Designing a nanobody against a Novosphingobium DUF1330 protein

The target is a DUF1330 domain-containing protein from Novosphingobium.

Target sequence: MASYVLSMMNKHDLAKYGEYMAQGFVSLEGLPFEVVVGENLETLEGTAPGSSVVLMKFPDKDAAMKWYRSEAYQKAIPIRHQAAETIFAVHFTDDQ

Starting nanobody, numbered sequentially rather than by an antibody scheme: EVQLVESGGGLVQAGGFLRLSCELRGSTFSGVFVAWFRQAPGKEREFVAGMLEGAGDVEFVKGRFTISRDNAKSTVYLQMSSLKPEDTAIYFCARGRKGRFTVLAENMSYWGRGTQVTVSS

This is the structural model for those sequences.
């Protein structure tokens, strides 16, 4: 039963975003994870309010929430906000 | 054709150091994750360190080794210091798909043949 965190954003400072990624990776130490980054989005239907999408996969909700609410990741969030406008960030599971 | 060629392994005394090299052939570093894994006899491959190329390099290190790269040589390095007998393993270089990175071996797309590191007491 995997957990996912899906976010969409508009990046406006790529160097600052790199700082966020370096800080944010410290928060992932010891956790199994996978990240998919989508750039150069092609709209098929509707309106895409952002230009970048990030999908993270964790083995379960406890792992995802431990990461997201960790002190290390919470300290990285302001850096991400300086680098990008967050459209949304959501969690869901595939426990069908 | 993407190829990963490891080198720099060998026999070294405990407390010593080695630098492993992984040359990427048929591929660029742009936007890809390159990682080192190791496998001791009878054990699963485990993540050691990785690097994601971007606006700046982002290092992903588990433990006391360090990772770096040289774009002109299309090469990623694993700097190993203060080596212990338990670091004895085959060390593999691996590459992910563009836009992805993971510490899970089963999700890597390309693998080198490996280089043996043996640390004697």
């Amino acid at each position: 039963m995997a957990s996912y965190v899906l976010s969409m954003m508009n990046k406006h400072d790529l160097a600052k975003y790199g700082e966020y990624m370096a800080q944010g990776f410290v928060s992932l130490e010891g956790l199994p994870f996978e990240v998919v980054v989508g750039e150069n989005l092609e709209t098929l239907e509707g309106t895409a309010p952002g230009s970048s999408v990030v999908l993270m996969k964790f083995p379960d909700k406890d792992a995802a929430m431990k990461w997201y609410r960790s002190e290390a990741y919470q300290k990285a969030i302001p850096i991400r906000h300086q680098a990008a406008e967050t459209i949304f960030a959501v969690h869901f599971t595939d426990d069908q | 054709e993407v190829q990963l060629v490891e080198s720099g392994g060998g026999l070294v005394q405990a407390g010593g150091f080695l630098r492993l090299s992984c040359e990427l052939r048929g591929s660029t570093f742009s936007g890809v994750f390159v990682a080192w894994f190791r496998q001791a006899p009878g054990k699963e491959r485990e993540f050691v360190a990785g690097m994601l190329e971007g606006a700046g390099d982002v290092e992903f290190v588990k433990g006391r080794f360090t990772i770096s790269r040289d774009n002109a040589k299309s090469t990623v390095y694993l700097q190993m210091s203060s080596l212990k007998p338990e670091d004895t393993a085959i060390y593999f270089c691996a590459r992910g798909r563009k836009g992805r990175f993971t510490v899970l071996a089963e999700n890597m797309s390309y693998w080198g043949r490996g280089t043996q590191v043996t640390v004697s007491s």

Every structure here, and every gain, loss or lack of change in binding, is a computational estimate rather than a measurement.

Introducing V103P and N107K into the binder's CDR3 loop raises its predicted affinity for the target. The starting nanobody has no reliable placement, but this candidate settles with P103 against target F33 and K107 against target E34. Proline may stiffen the loop, and lysine brings a positive charge to an acidic residue, though this comparison cannot separate their effects. The candidate becomes the template, the design on which further swaps are made.

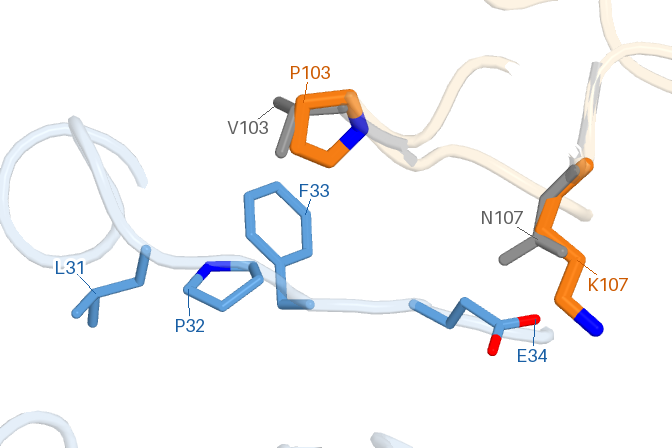
V103P and N107K near target P32, F33 and E34, with old side chains in gray, new ones in orange and target residues in blue. Each close-up shows one of several predicted models, with close polar atoms joined by dashes; the description keeps to bonds found in a majority of the models.

The CDR3 swap R100Y improves predicted affinity. Arginine rests against target V36, on a strand. Tyrosine keeps that contact and also lies against target E34, forming a hydrogen bond with it. These added contacts may help steady the loop in this particular design. Y100 joins the template.

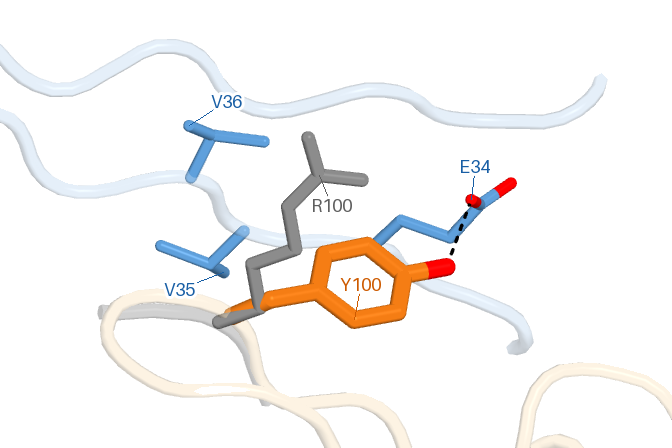
R100Y beside target E34, V35 and V36.

Should G99V and Y100F be made together, recognition of the target is expected to deteriorate sharply. In the template, the backbone of G99 in CDR3 hydrogen-bonds to that of target V37, and Y100 bonds to target E34. The candidate cannot be placed with confidence. Branched valine may restrict the backbone, and phenylalanine lacks the hydroxyl, so either swap could contribute. Neither is kept.

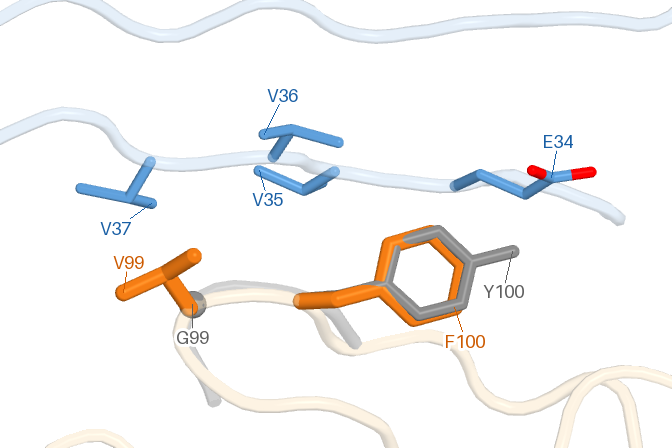
G99V and Y100F alongside target E34 through V37.

Introducing A55P in CDR2 with G96L, F101M and M108F in CDR3 raises predicted affinity. M101 retains the backbone hydrogen bond to target V35 and the packing against target F33 and V35, while trading target M21 for F25. Flexible methionine may fit this hydrophobic patch more easily than a rigid ring. The binder's framework residue F60 also gains contact with target L28.

Where A55 sits against target L14, P55 only grazes target L14, A15 and G18. Binder positions 96 and 108 make no lasting contact before or after. No single swap can take the credit, and all four enter the template.

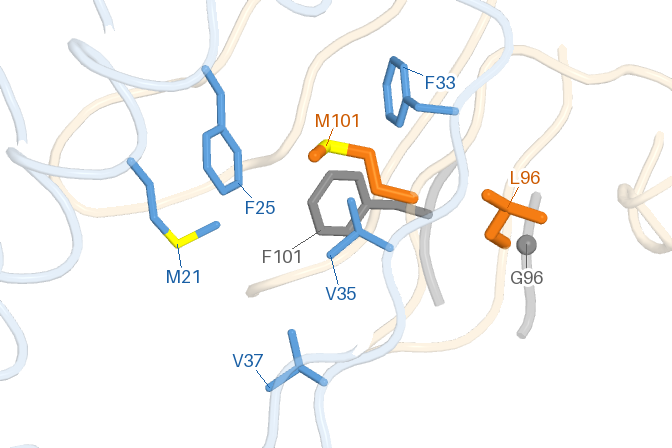
F101M and G96L with target M21, F25, F33, V35 and V37.

For T102Y in CDR3, the prediction is much weaker affinity. T102 hydrogen-bonds to the backbone of target F33 and nestles against target E34, whereas the tyrosine candidate finds no dependable binding position. Both side chains carry a hydroxyl, but tyrosine holds it much farther out, probably too far to make the same bond. The template keeps T102.

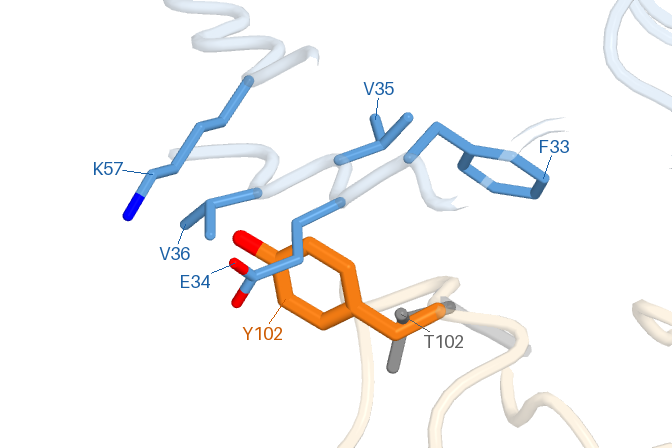
T102Y laid onto the template's pose, near target F33, E34, V35 and V36.

Should G56I in CDR2 be combined with K98R, Y100R and P103R in CDR3, predicted recognition deteriorates greatly. In the template, G56 just brushes target G18 and A22, and K98 has no stable partner, while Y100 engages target E34 and V36 and P103 meets target F33. No convincing complex emerges after the swaps. Disturbing established contacts is a possible cause, but the blame cannot be assigned, and the template stands.

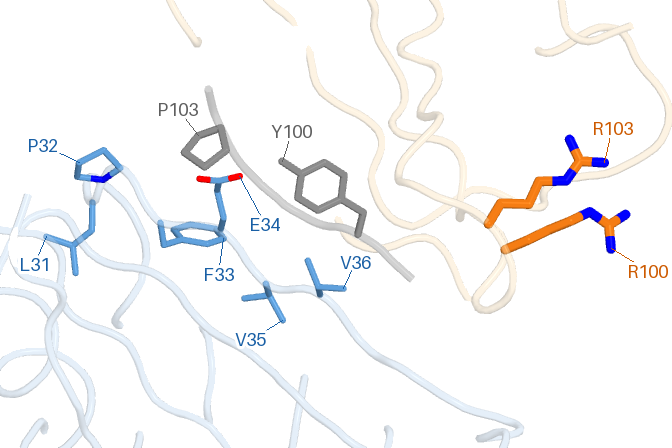
Y100R and P103R overlaid on the template's pose, with target L31 through V36.

Introducing P103V alone, which restores the starting residue, greatly lowers predicted affinity. Valine still touches target F33, as proline does. The losses appear elsewhere: binder M101 leaves target F33, and binder F60 leaves target E29. This suggests that proline, whose ring constrains the backbone, helps hold other residues in position. P103 stays.

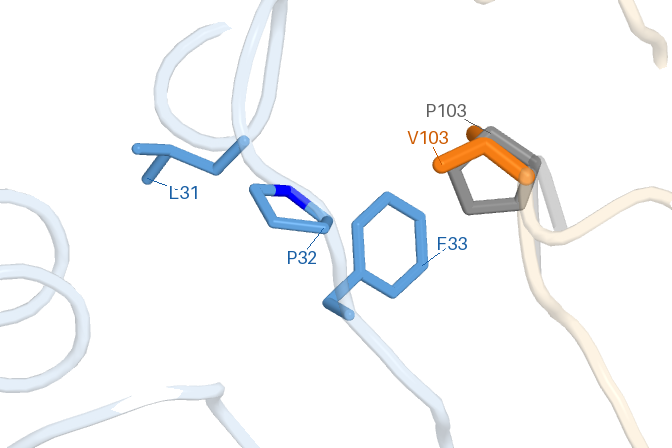
P103V next to target L31, P32 and F33.

The combination of V32L in CDR1, V58I in CDR2, and M101F and K107T in CDR3 severely weakens modelled affinity. Binder V32 has no consistent contact, but V58 lies against target M21 and F25, M101 occupies the hydrophobic patch, and K107 forms a salt bridge with target E34. The candidate has no trustworthy placement. Threonine cannot supply that charge pairing, and the larger side chains may crowd the patch, though none of these effects is isolated. All four swaps are dropped.

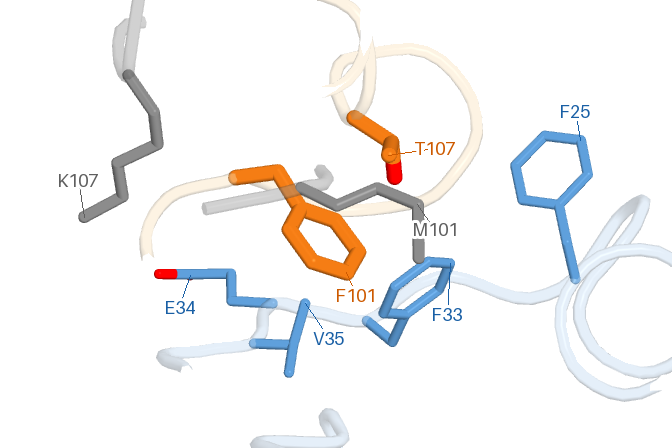
M101F and K107T with target F25, F33, E34 and V35.

Should V58W and P103V be made, recognition is predicted to fall steeply. Tryptophan keeps valine's contacts with target M21 and F25, spreads along the helix to G18 and A22, and hydrogen-bonds to the G18 backbone. V103 still meets target F33, but binder M101 again loses it. Since P103V is very damaging alone, W58 need not be harmful; its added contacts simply fail to rescue the candidate. The template is unchanged.

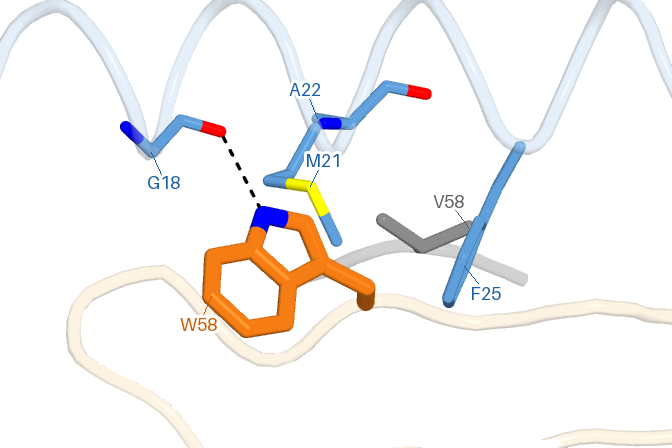
V58W beside target G18, M21, A22 and F25.

Introducing G56N into CDR2 keeps predicted affinity about where it is. Glycine only skims target G18 and A22, while asparagine rests on target G18 and E19 and hydrogen-bonds to the backbone of target A15. The new bond may merely repay the cost of taking a polar group out of water. With no clear gain, the template retains G56.

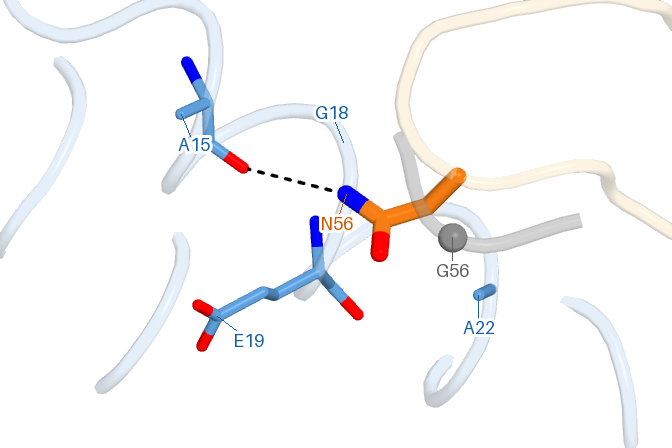
G56N near target A15, G18, E19 and A22.

On its own, Y100F leaves computed affinity essentially as it is. Phenylalanine stays against target V36 but gives up both the hydrogen bond and the packing with target E34, so these appear dispensable in this template. That points toward G99V as the likelier problem in the earlier pair, although the template has changed since then. Y100 remains.

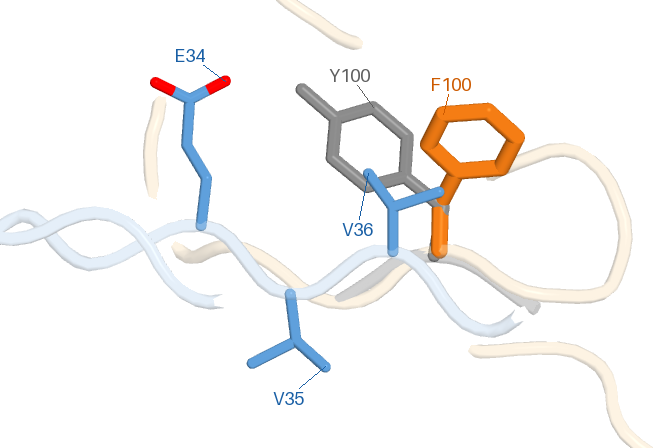
Y100F alongside target E34, V35 and V36.

Should G56F and M101G be made, modelled recognition becomes far poorer. The binder adopts a different pose, in which F56 lightly touches target N40, in place of glycine's faint contact with target G18 and A22. G101 holds none of methionine's contacts, even the backbone bond to target V35. Emptying the hydrophobic patch is a plausible cause, but added bulk at binder position 56 may contribute. Neither swap is carried forward.

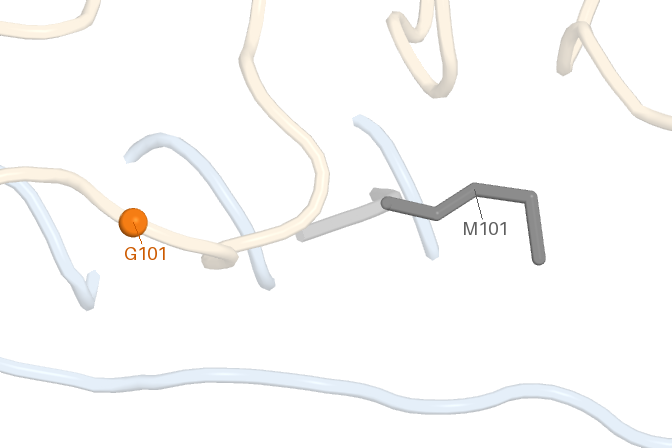
M101G with the template laid onto the new pose, where no target residue is close enough to be drawn.

Introducing G99S into CDR3 greatly lowers predicted affinity. The backbone hydrogen bond to target V37 survives, so the local contact does not explain the result. Farther away, binder F60 loses target L28, E29 and F33, while binder F47, L52 and V58 pick up target F25, M21 and G18, respectively. Glycine may permit a loop shape that even a small side chain disturbs, changing how the rest of the binder sits. The template keeps G99.

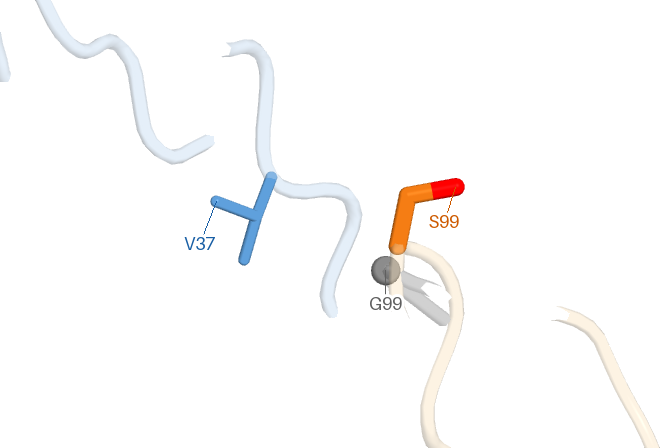
G99S beside target V37.

The CDR3 swap L104P sharply weakens expected affinity. Leucine lies against target P32 and E34, whereas proline makes no sustained contact and the binder docks differently. Proline both shortens the side chain's reach and constrains the backbone, and either could unsettle the loop. A residue that suits position 103 thus need not suit its neighbor, and L104 is retained.

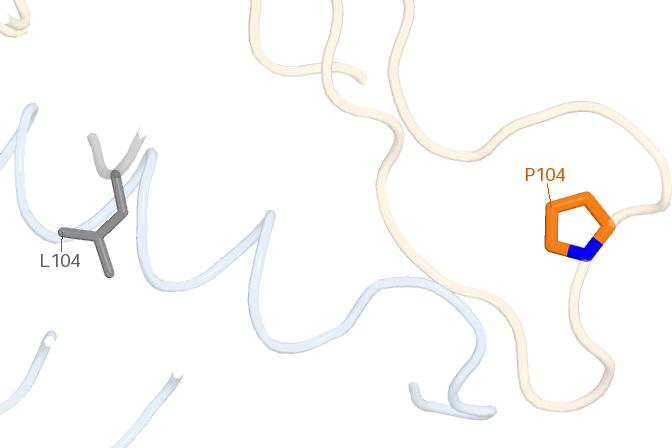
L104P with the template superimposed on the new pose and no target residue near enough to show.

Should M101P be made, recognition is predicted to deteriorate severely. Proline keeps the contact with target F25 but loses target F33 and V35, including the backbone hydrogen bond. The pose shifts: binder V58 trades target M21 for G18, binder F60 trades target L28 and E29 for M21, and binder F47 reaches target F25. Proline is short and has no backbone NH to donate, so it probably can neither fill the patch nor pair properly with the strand. M101 stays.

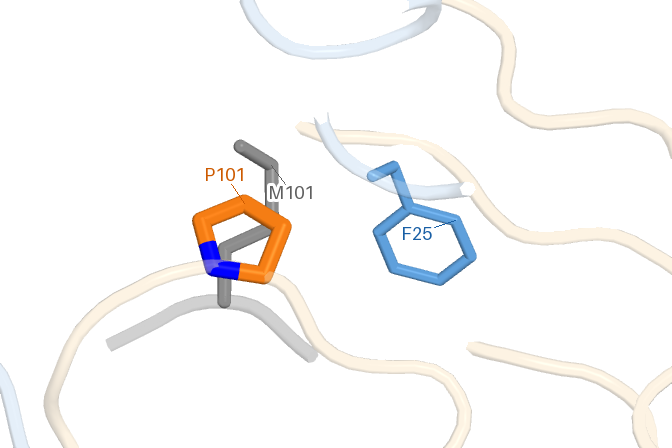
M101P near target F25, with the template laid onto the new pose.

Introducing M101P and P103N together drastically lowers modelled affinity. In the template, both positions press on target F33, and M101 also engages target F25 and V35. The candidate yields no reliable complex. M101P is already very damaging alone, so the effect of asparagine is uncertain, though it may loosen the loop further. Both swaps are discarded.

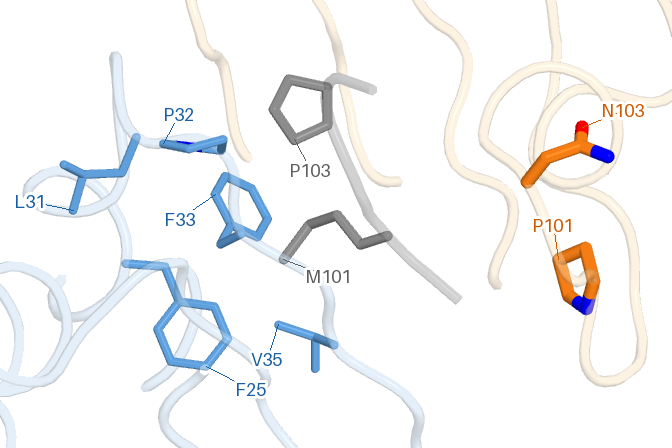
M101P and P103N laid onto the template's pose, with target F25, L31, P32, F33 and V35.

By itself, Y100R leaves predicted affinity about as it is. Arginine keeps the contact with target V36 and, like phenylalanine, gives up those with target E34. The reverse swap helps in an earlier template, so the value of tyrosine seems to depend on the rest of the binder. The result also suggests that Y100R alone does not account for the loss seen alongside G56I, K98R and P103R. The template keeps Y100.

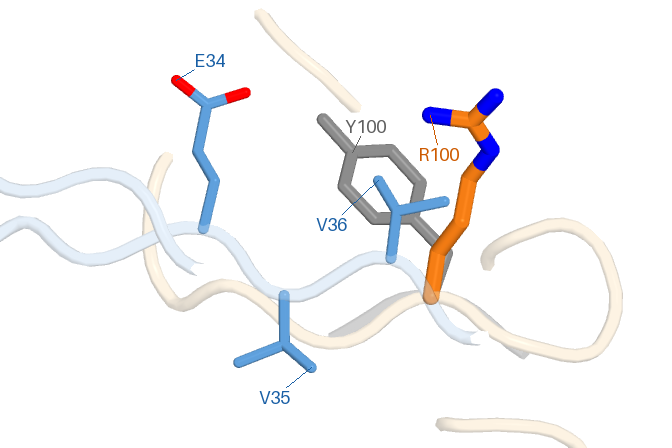
Y100R beside target E34, V35 and V36.

The best design overall is this template, carrying A55P, G96L, R100Y, F101M, V103P, N107K and M108F. It is predicted to bind far better than the starting nanobody, and its interface is modelled with confidence.

Final sequence: EVQLVESGGGLVQAGGFLRLSCELRGSTFSGVFVAWFRQAPGKEREFVAGMLEGPGDVEFVKGRFTISRDNAKSTVYLQMSSLKPEDTAIYFCARLRKGYMTPLAEKFSYWGRGTQVTVSS

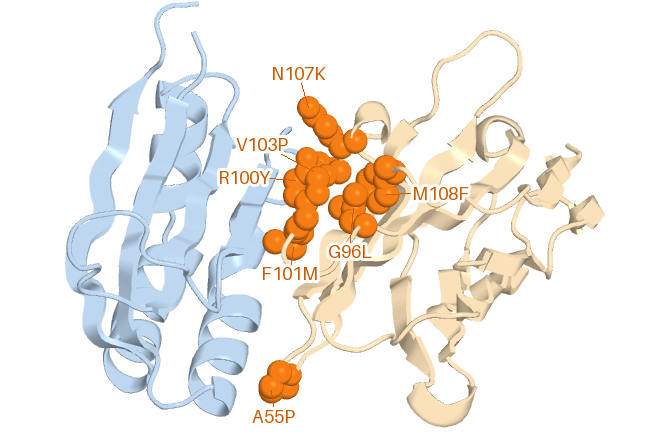
The whole final complex, with the target in pale blue, the binder in pale orange and the side chains that differ from the start as orange spheres.

The predictions favor a CDR3 that runs along the target strand from E34 to V37, with binder G99 and M101 bonding backbone to backbone with target V37 and V35. They favor glycine at binder position 99, a hydrophobic side chain such as methionine at 101 to cover target F25, F33 and V35, and a small hydrogen-bonding threonine at 102. Proline at 103 appears to hold the loop in shape against target F33, leucine at 104 covers target P32 and E34, and a positive lysine at 107 pairs with target E34. Hydrophobic binder V58 and F60 extend the interface onto the helix around target F25, although neither they nor K107 are tested alone.

There is more freedom at binder position 100, where tyrosine, phenylalanine and arginine all reach target V36 and fare similarly in the final template, and at 56, where asparagine is tolerated. The predictions disfavor adding a side chain at 99, placing a bulky ring at 102, removing the proline at 103, or putting proline at 101 or 104.